User: A tryptophan, set among other greasy side chains, marks this site on a GUN4 domain-containing protein from Leptolyngbyales. What suits it in a nanobody?

Target: MSQQLPDEHYQTLSNYLESNQWKEADQATTLLMQQSSTDLLILDELWTRFSAGRFGFSIQSQIWQEVGCAIAAPPHYNYSSSWESGDSDFEQEKIDKFAQRVGWINNRSQWVGYEDLNFSLNAPYGHLPIGHGRSMGSLIRRFSYIVAAKNV

Starting nanobody: QVQLQESGGGLVMTGGSLRLSCAVSGRTDSIDAMAWFRQAPGKEREFVSGMELDSNDTYSADSVKDRFTISRDKTKNTVYLQMNSLKPEDTAVYYCAAIVNPWFFNLSRPEQYDYWGQGTQVTVSS

Predicted complex (target, then binder):
């Protein structure tokens, strides 16, 4: 495990994942992502490993690309970006397809509330983690970074 | 409840600068994002610049990205829009807006904003 922070947030996340406490694992992931020194690749490795490939940013980024969502170039997790409102409408349609694939939108085309998400291994591939940064721009940056780092 | 009050608008010559302020009061700990929108007469309200308050990530419309900068002073609960190299087409009423506790949001969509200020007029003369 890469040594990124002196605190125990990675160990706490690992413990939740190992004990199948998926909601607590997501909440720990959210806290870790709010720290600028957090390594998203470490988070992805933990989620992928403990979910046997069901969850993780890498699974989500694969689905993100399959539905045609935007990939920024160069990929930077923590930088400012801009877009036209027309571009954001186009990306919203693709993000809705992504959300449907990972189960963030239900079969009645409604965004599922956080407390109603499926925090179990019965959830769709890529359902977790939700993590921090749920805006369109944040998701584009997150998955652009993962794609670049993992050649996904 | 969140209240937003804009200030700093006025008349400015082409090429000039203005700084708009949005004073935020009420339950400020529940705000996820803030943005500036503008509306010229006979036009729809359009996104100018926005900020995610947890990450401090910022986003701007392409028409202003090289000239306008959104920023925040957490100690004063105030969000700013620094407007440089102003043009006559920047003439509009500028609105501050806030998003409170969404699951997912798109900063550029005005229907996703829960609270709005009353607006401040910016007029750019040639």
């Amino acid at each position: 495990m890469s040594q990124q922070l002196p605190d125990e947030h990675y160990q706490t996340l690992s413990n939740y994942l190992e004990s199948n406490q998926w909601k607590e694992a997501d909440q720990a992931t959210t806290l870790l992502m709010q720290q600028s020194s957090t390594d998203l690749l470490i988070l992805d490795e933990l989620w992928t490993r403990f979910s046997a490939g069901r969850f993780g940013f890498s699974i989500q980024s694969q689905i993100w690309q399959e539905v045609g969502c935007a990939i920024a170039a160069p990929p930077h997790y923590n930088y400012s970006s801009s877009w036209e409102s027309g571009d954001s409408d186009f990306e919203q349609e693709k993000i809705d397809k992504f959300a449907q694939r990972v189960g963030w939108i239900n079969n009645r085309s409604q965004w599922v509330g956080y407390e109603d998400l499926n925090f179990s291994l019965n959830a769709p591939y890529g359902h977790l983690p939700i993590g921090h940064g749920r805006s369109m721009g944040s998701l584009i940056r997150r998955f652009s970074y993962i794609v670049a780092a993992k050649n996904v | 409840q969140v209240q937003l009050q804009e200030s700093g608008g006025g008349l400015v010559m082409t090429g000039g600068s203005l700084r708009l302020s949005c004073a935020v009061s009420g339950r400020t700990d529940s705000i996820d994002a803030m943005a500036w929108f503008r509306q010229a007469p006979g036009k729809e309200r359009e996104f100018v610049s926005g900020m995610e308050l947890d990450s401090n990530d910022t986003y701007s419309a392409d028409s202003v990205k090289d000239r306008f900068t959104i920023s925040r002073d957490k100690t004063k609960n105030t969000v700013y829009l620094q407007m440089n190299s102003l043009k006559p087409e920047d003439t509009a009423v500028y609105y501050c807006a806030a998003i409170v506790n969404p699951w997912f949001f798109n900063l550029s969509r005005p229907e996703q904003y829960d609270y709005w200020g009353q607006g401040t007029q910016v007029t750019v003369s040639s």

Expert: We can compare each design with the baseline, the best so far. Structures and binding outcomes alike are computed, not measured in a lab. Numbering is sequential, not by an antibody scheme.

User: Would the nanobody bind better or worse after S55V and S108F?

Expert: Neither; predicted binding is similar, so the baseline stays. In CDR3, S108 touches target W83, and the larger F108 also reaches S88 and M136. In CDR2, V55 only grazes target H132 and S138. The added contact brings no evident gain.

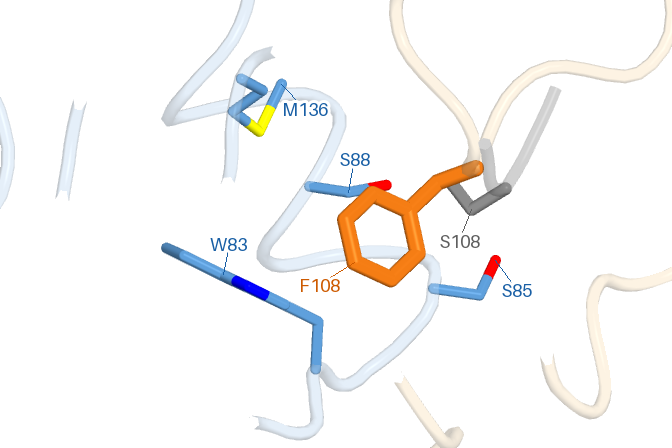
S108F, old side chain gray and new orange, with target W83, S88 and M136 in blue. These views use one predicted model apiece and draw its polar contacts as dashes; the text counts only contacts that most of the models share.

User: Would Y59R, W103M and F105K make a stronger or weaker binder?

Expert: Weaker, by prediction. In the baseline, Y59 hydrogen-bonds to target R141, W103 nestles against target W104, W111 and I130, and F105 lies on target S135. The variant cannot be placed reliably, so blaming the lost aromatic rings is an inference.

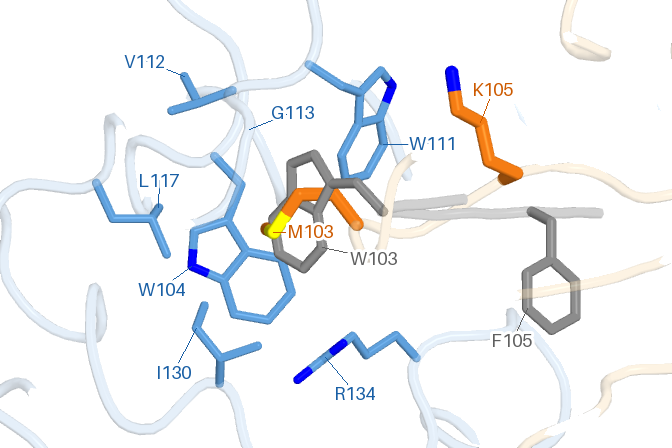
W103M and F105K, with target W104, W111 and I130.

User: Is P102R, N106Y and S108F an improvement over the baseline?

Expert: Yes, a predicted improvement, and all three carry forward. N106 hydrogen-bonds to target Q92 and touches M136. Y106 packs against both, adds target I95 and W111, and hydrogen-bonds to D96. Tyrosine plausibly suits a greasy patch with a polar edge, though its effect is not isolated. F108 meets target S88 and M136, while position 102 makes no steady contact either way.

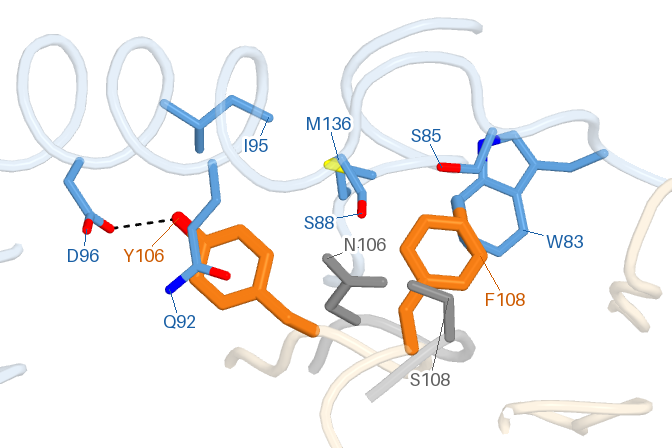
N106Y and S108F, with target Q92, I95, D96 and M136.

User: Summarise the binding consequence of Y106D with F108S.

Expert: Reduced binding is predicted, with no dependable pose. Both rings that rest on target M136 are removed, and an aspartate at binder position 106 may repel target D96.

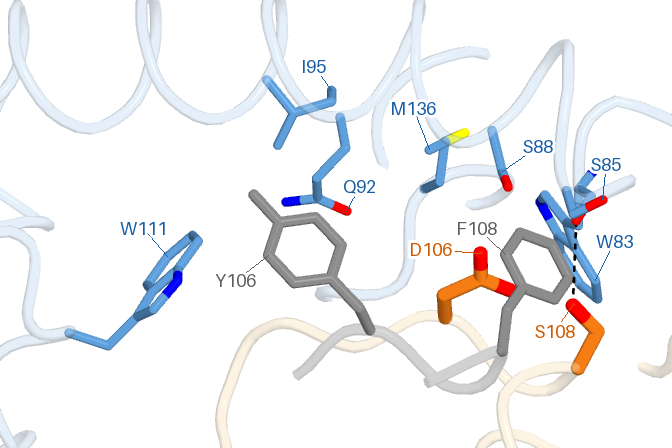
Y106D and F108S, with target Q92, W111 and M136.

User: Would D54M and F108R tighten or loosen the grip?

Expert: Loosen it, as modelled. The baseline's D54 touches target H132, and its F108 touches target S88 and M136. A charge may be unwelcome beside that methionine, but the new placement is too uncertain to tell.

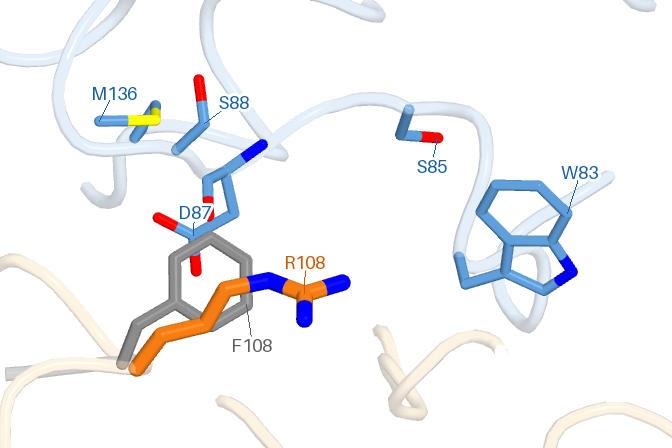
F108R, with target W83, S88 and M136.

User: Is binding better or worse after E52L and W103P?

Expert: Better, by prediction, making this the baseline. L52 touches target S135 but gives up glutamate's hydrogen bonds to S135 and S138. P103 loses tryptophan's hydrogen bond to the target V112 backbone, yet keeps W104, G113 and I130 and adds L117. The binder shifts, and its N101 now engages target Y114 and R134. A compact, rigid proline may let CDR3 settle more snugly.

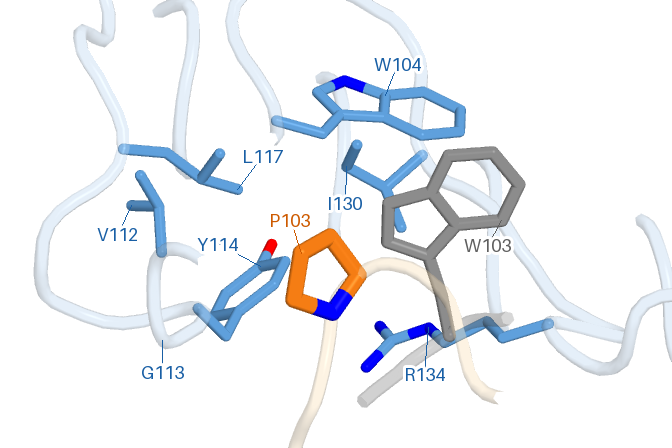
W103P, with target W104, L117 and I130, the old binder laid onto the new pose.

User: With L52R, Y59F and N101G, is it a stronger or weaker binder?

Expert: Much weaker, the prediction says, and without a trustworthy pose. In the baseline, L52 touches target S135, Y59 touches target N78 and Y79, and N101 hydrogen-bonds to target Y114 and R134. Glycine may slacken the loop, and R52 could bring positive charge near target R134.

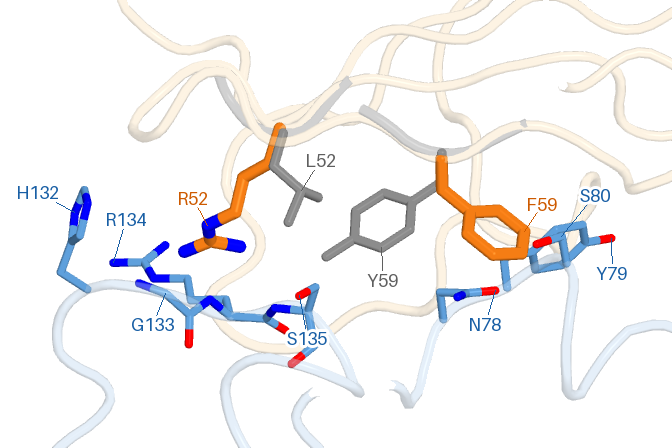
Y59F and L52R, with target Y79, R134 and S135, the variant laid onto the earlier pose.

User: Does P103W with F108S improve on the baseline?

Expert: No, it is a large predicted step backward. It replaces P103, which sits against target W104, L117 and I130, and F108, which now touches target Q92. Tryptophan may be too bulky for the shifted arrangement, but no reliable pose confirms that.

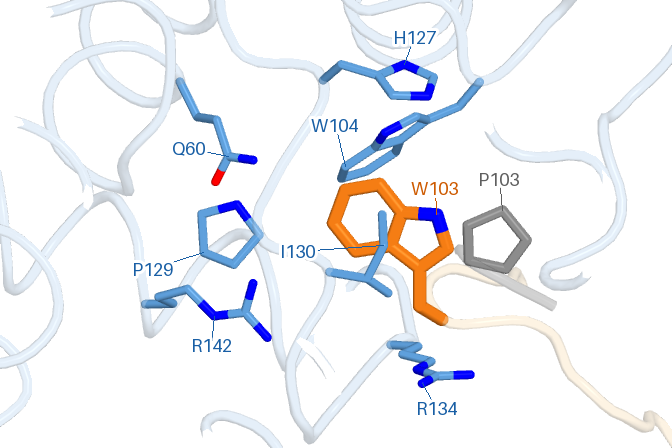
P103W, with target W104, I130 and R134, the variant laid onto the earlier pose.

User: Sum up what P103W, F104W and F108S do to binding.

Expert: Greatly reduced binding is expected. The baseline's F104 fills a hydrophobic pocket lined by target I95, W104, W111, M136 and L139. A larger ring might crowd it, but the placement is unresolved, and the other two changes already fare badly without it.

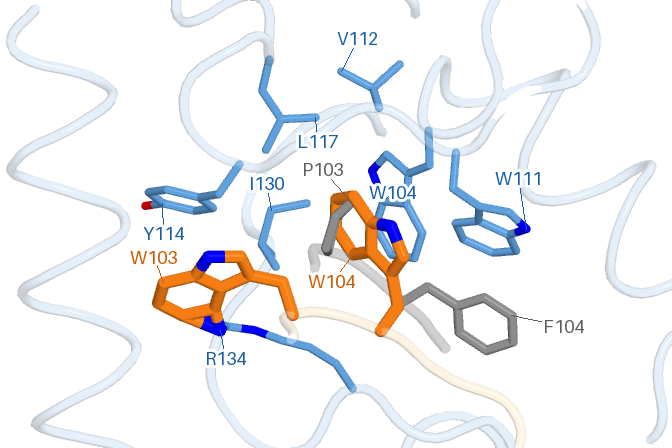
F104W and P103W, with target W104, W111 and L117.

User: Would L52E, Y59P and L107I tighten or loosen the hold?

Expert: Tighten it, as computed, and all three are kept. E52 regains a hydrogen bond to target S135 that leucine's side chain cannot make, and touches Y79. P59 keeps tyrosine's contact with target Y79 but not N78. Neither L107 nor I107 makes steady contact. Binder D54 finds new hydrogen bonds to target R134 and S138, so better polar pairing may contribute.

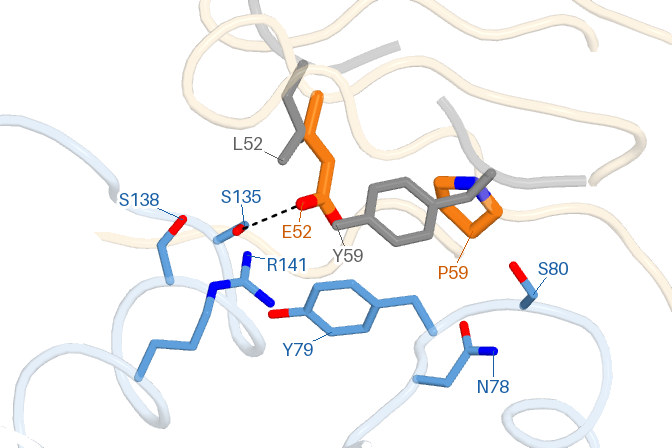
Y59P and L52E, with target N78, Y79 and S135.

User: Would it bind better or worse after P59Y, P103W and F108S?

Expert: Far worse, by prediction. The binder moves, and all three restored residues form hydrogen bonds, including Y59 to target R141. However, position 103 loses target L117, position 108 loses target Y79 and W83, and D54 loses its bonds to target R134 and S138. The new bonds apparently do not compensate.

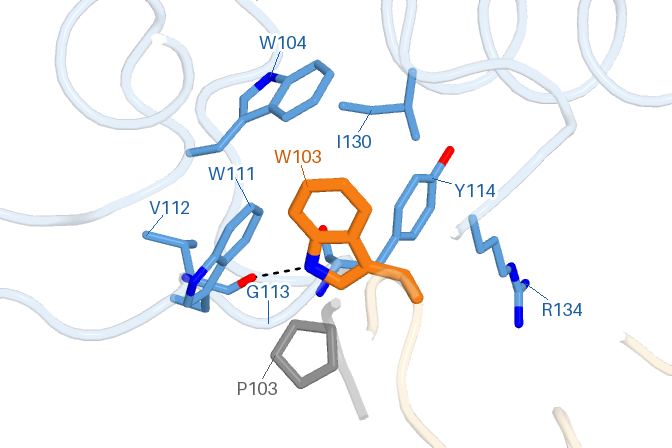
P103W, with target W104, W111 and V112, the old binder laid onto the new pose.

User: Would you call D57V, P103E and Y106I a stronger or weaker binder?

Expert: Much weaker, as modelled, and differently seated. V57 cannot keep aspartate's salt bridge to target R141. E103 leaves proline's partners, target W104, L117 and I130, probably because burying a charge is costly. I106 retains only target M136 from tyrosine's contacts.

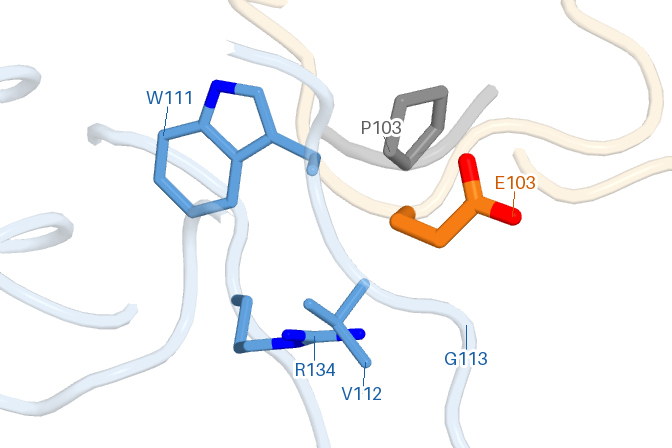
P103E, with target G113 and R134, the old binder laid onto the new pose.

User: Is P103T with F104M an improvement?

Expert: No, predicted binding falls sharply, and the pose moves. T103 keeps much of proline's packing but loses target G113. M104 stays in the pocket but loses target S135 and M136. Ring shape may matter here, beyond simple greasiness.

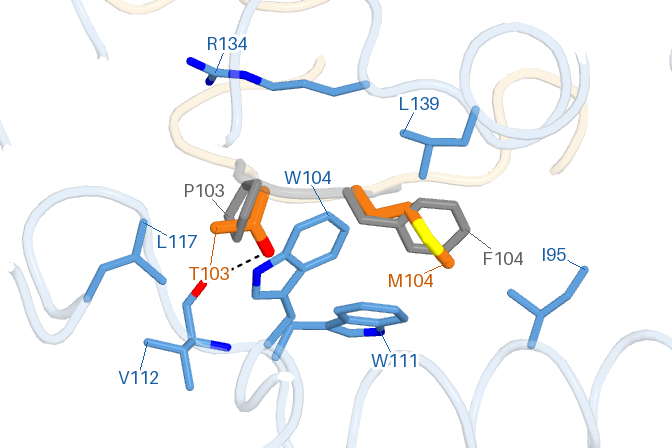
F104M and P103T, with target I95, W104, W111 and L139.

User: Summarise how S55V with V100G affects binding.

Expert: Enhanced binding is predicted, and both join the baseline. S55 merely brushes target S138 and R141, whereas V55 rests against target H132. Position 100 has no steady contact before or after, though glycine may let CDR3 adjust. Target R134 gains a salt bridge with binder D32, and its backbone bonds to binder E52 instead of D54. S55V was also in the earlier neutral design, so context or V100G may matter.

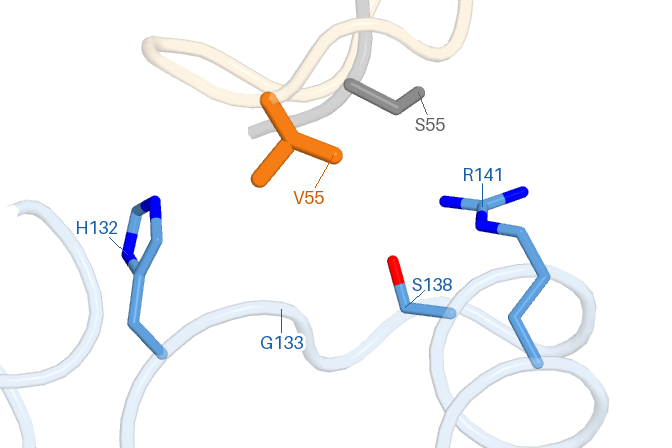
S55V, with target H132, S138 and R141.

User: Do D57W, P59H and P103R tighten or loosen the grip?

Expert: Loosen it greatly, in the prediction. R103 abandons proline's hydrophobic patch for a salt bridge with target D96. W57 reaches target T30, M33 and Q34, where D57 only skimmed target Y79 and R141, and H59 loses proline's contact with target W83. The displaced binder also breaks its D32 salt bridge, so the new contacts seem a poor trade.

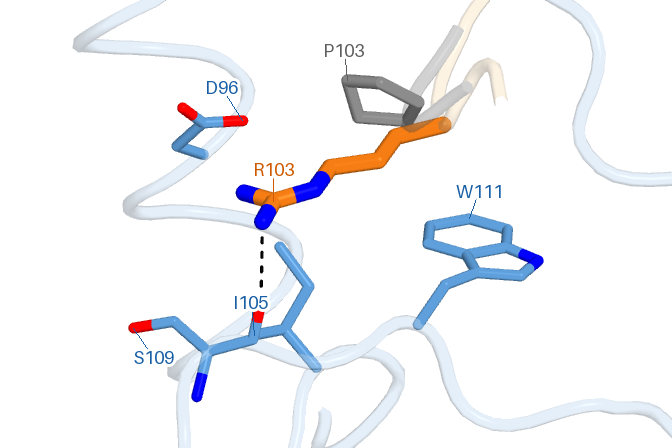
P103R, with target D96, I105 and W111, the old binder laid onto the new pose.

User: Better or worse after N56Q, F104I and F108E?

Expert: Far worse, as computed. I104 loses phenylalanine's contacts with target I95 and S135, and neighbouring P103 slips off target V112, G113 and L117. E108 keeps target W83 but loses Q92 and M136. Position 56 has no steady partner either way. The two rings may help seat the whole loop.

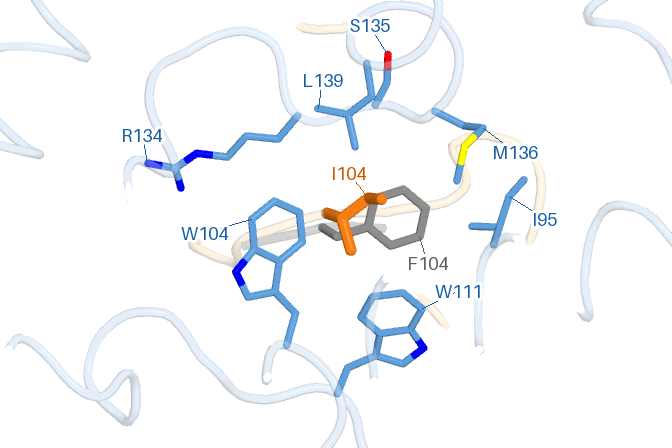
F104I, with target I95, W104, W111 and S135.

User: Which design comes out best, and what does this target want?

Expert: The best carries S55V, Y59P, V100G, P102R, W103P, N106Y, L107I and S108F. It is predicted to bind far better than the start, with a confidently modelled interface.

Final nanobody: QVQLQESGGGLVMTGGSLRLSCAVSGRTDSIDAMAWFRQAPGKEREFVSGMELDVNDTPSADSVKDRFTISRDKTKNTVYLQMNSLKPEDTAVYYCAAIGNRPFFYIFRPEQYDYWGQGTQVTVSS

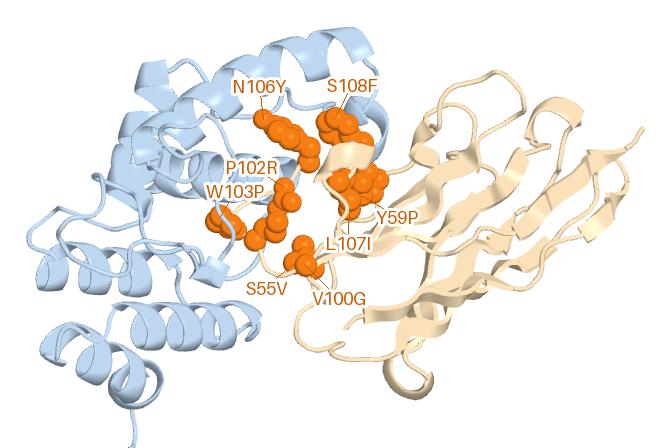
The final complex, target pale blue and binder pale orange, with side chains that differ from the start as orange spheres.

The predictions favor a CDR3 built on rings: compact P103 against target W104, L117 and I130, F104 in the adjoining hydrophobic pocket, Y106 reaching target D96, and F108 on target W83 and M136. Polar contacts surround them, with binder D32, E52 and N101 engaging target R134, and the F105 backbone pairing with target R134 and M136. In CDR2, small nonpolar V55 and P59 meet target H132 and W83.

They disfavor replacing P103 or F104, stripping the ring from Y106, and putting charge at binder positions 103, 106 or 108. Since every design combines changes, these preferences for single positions remain inferences.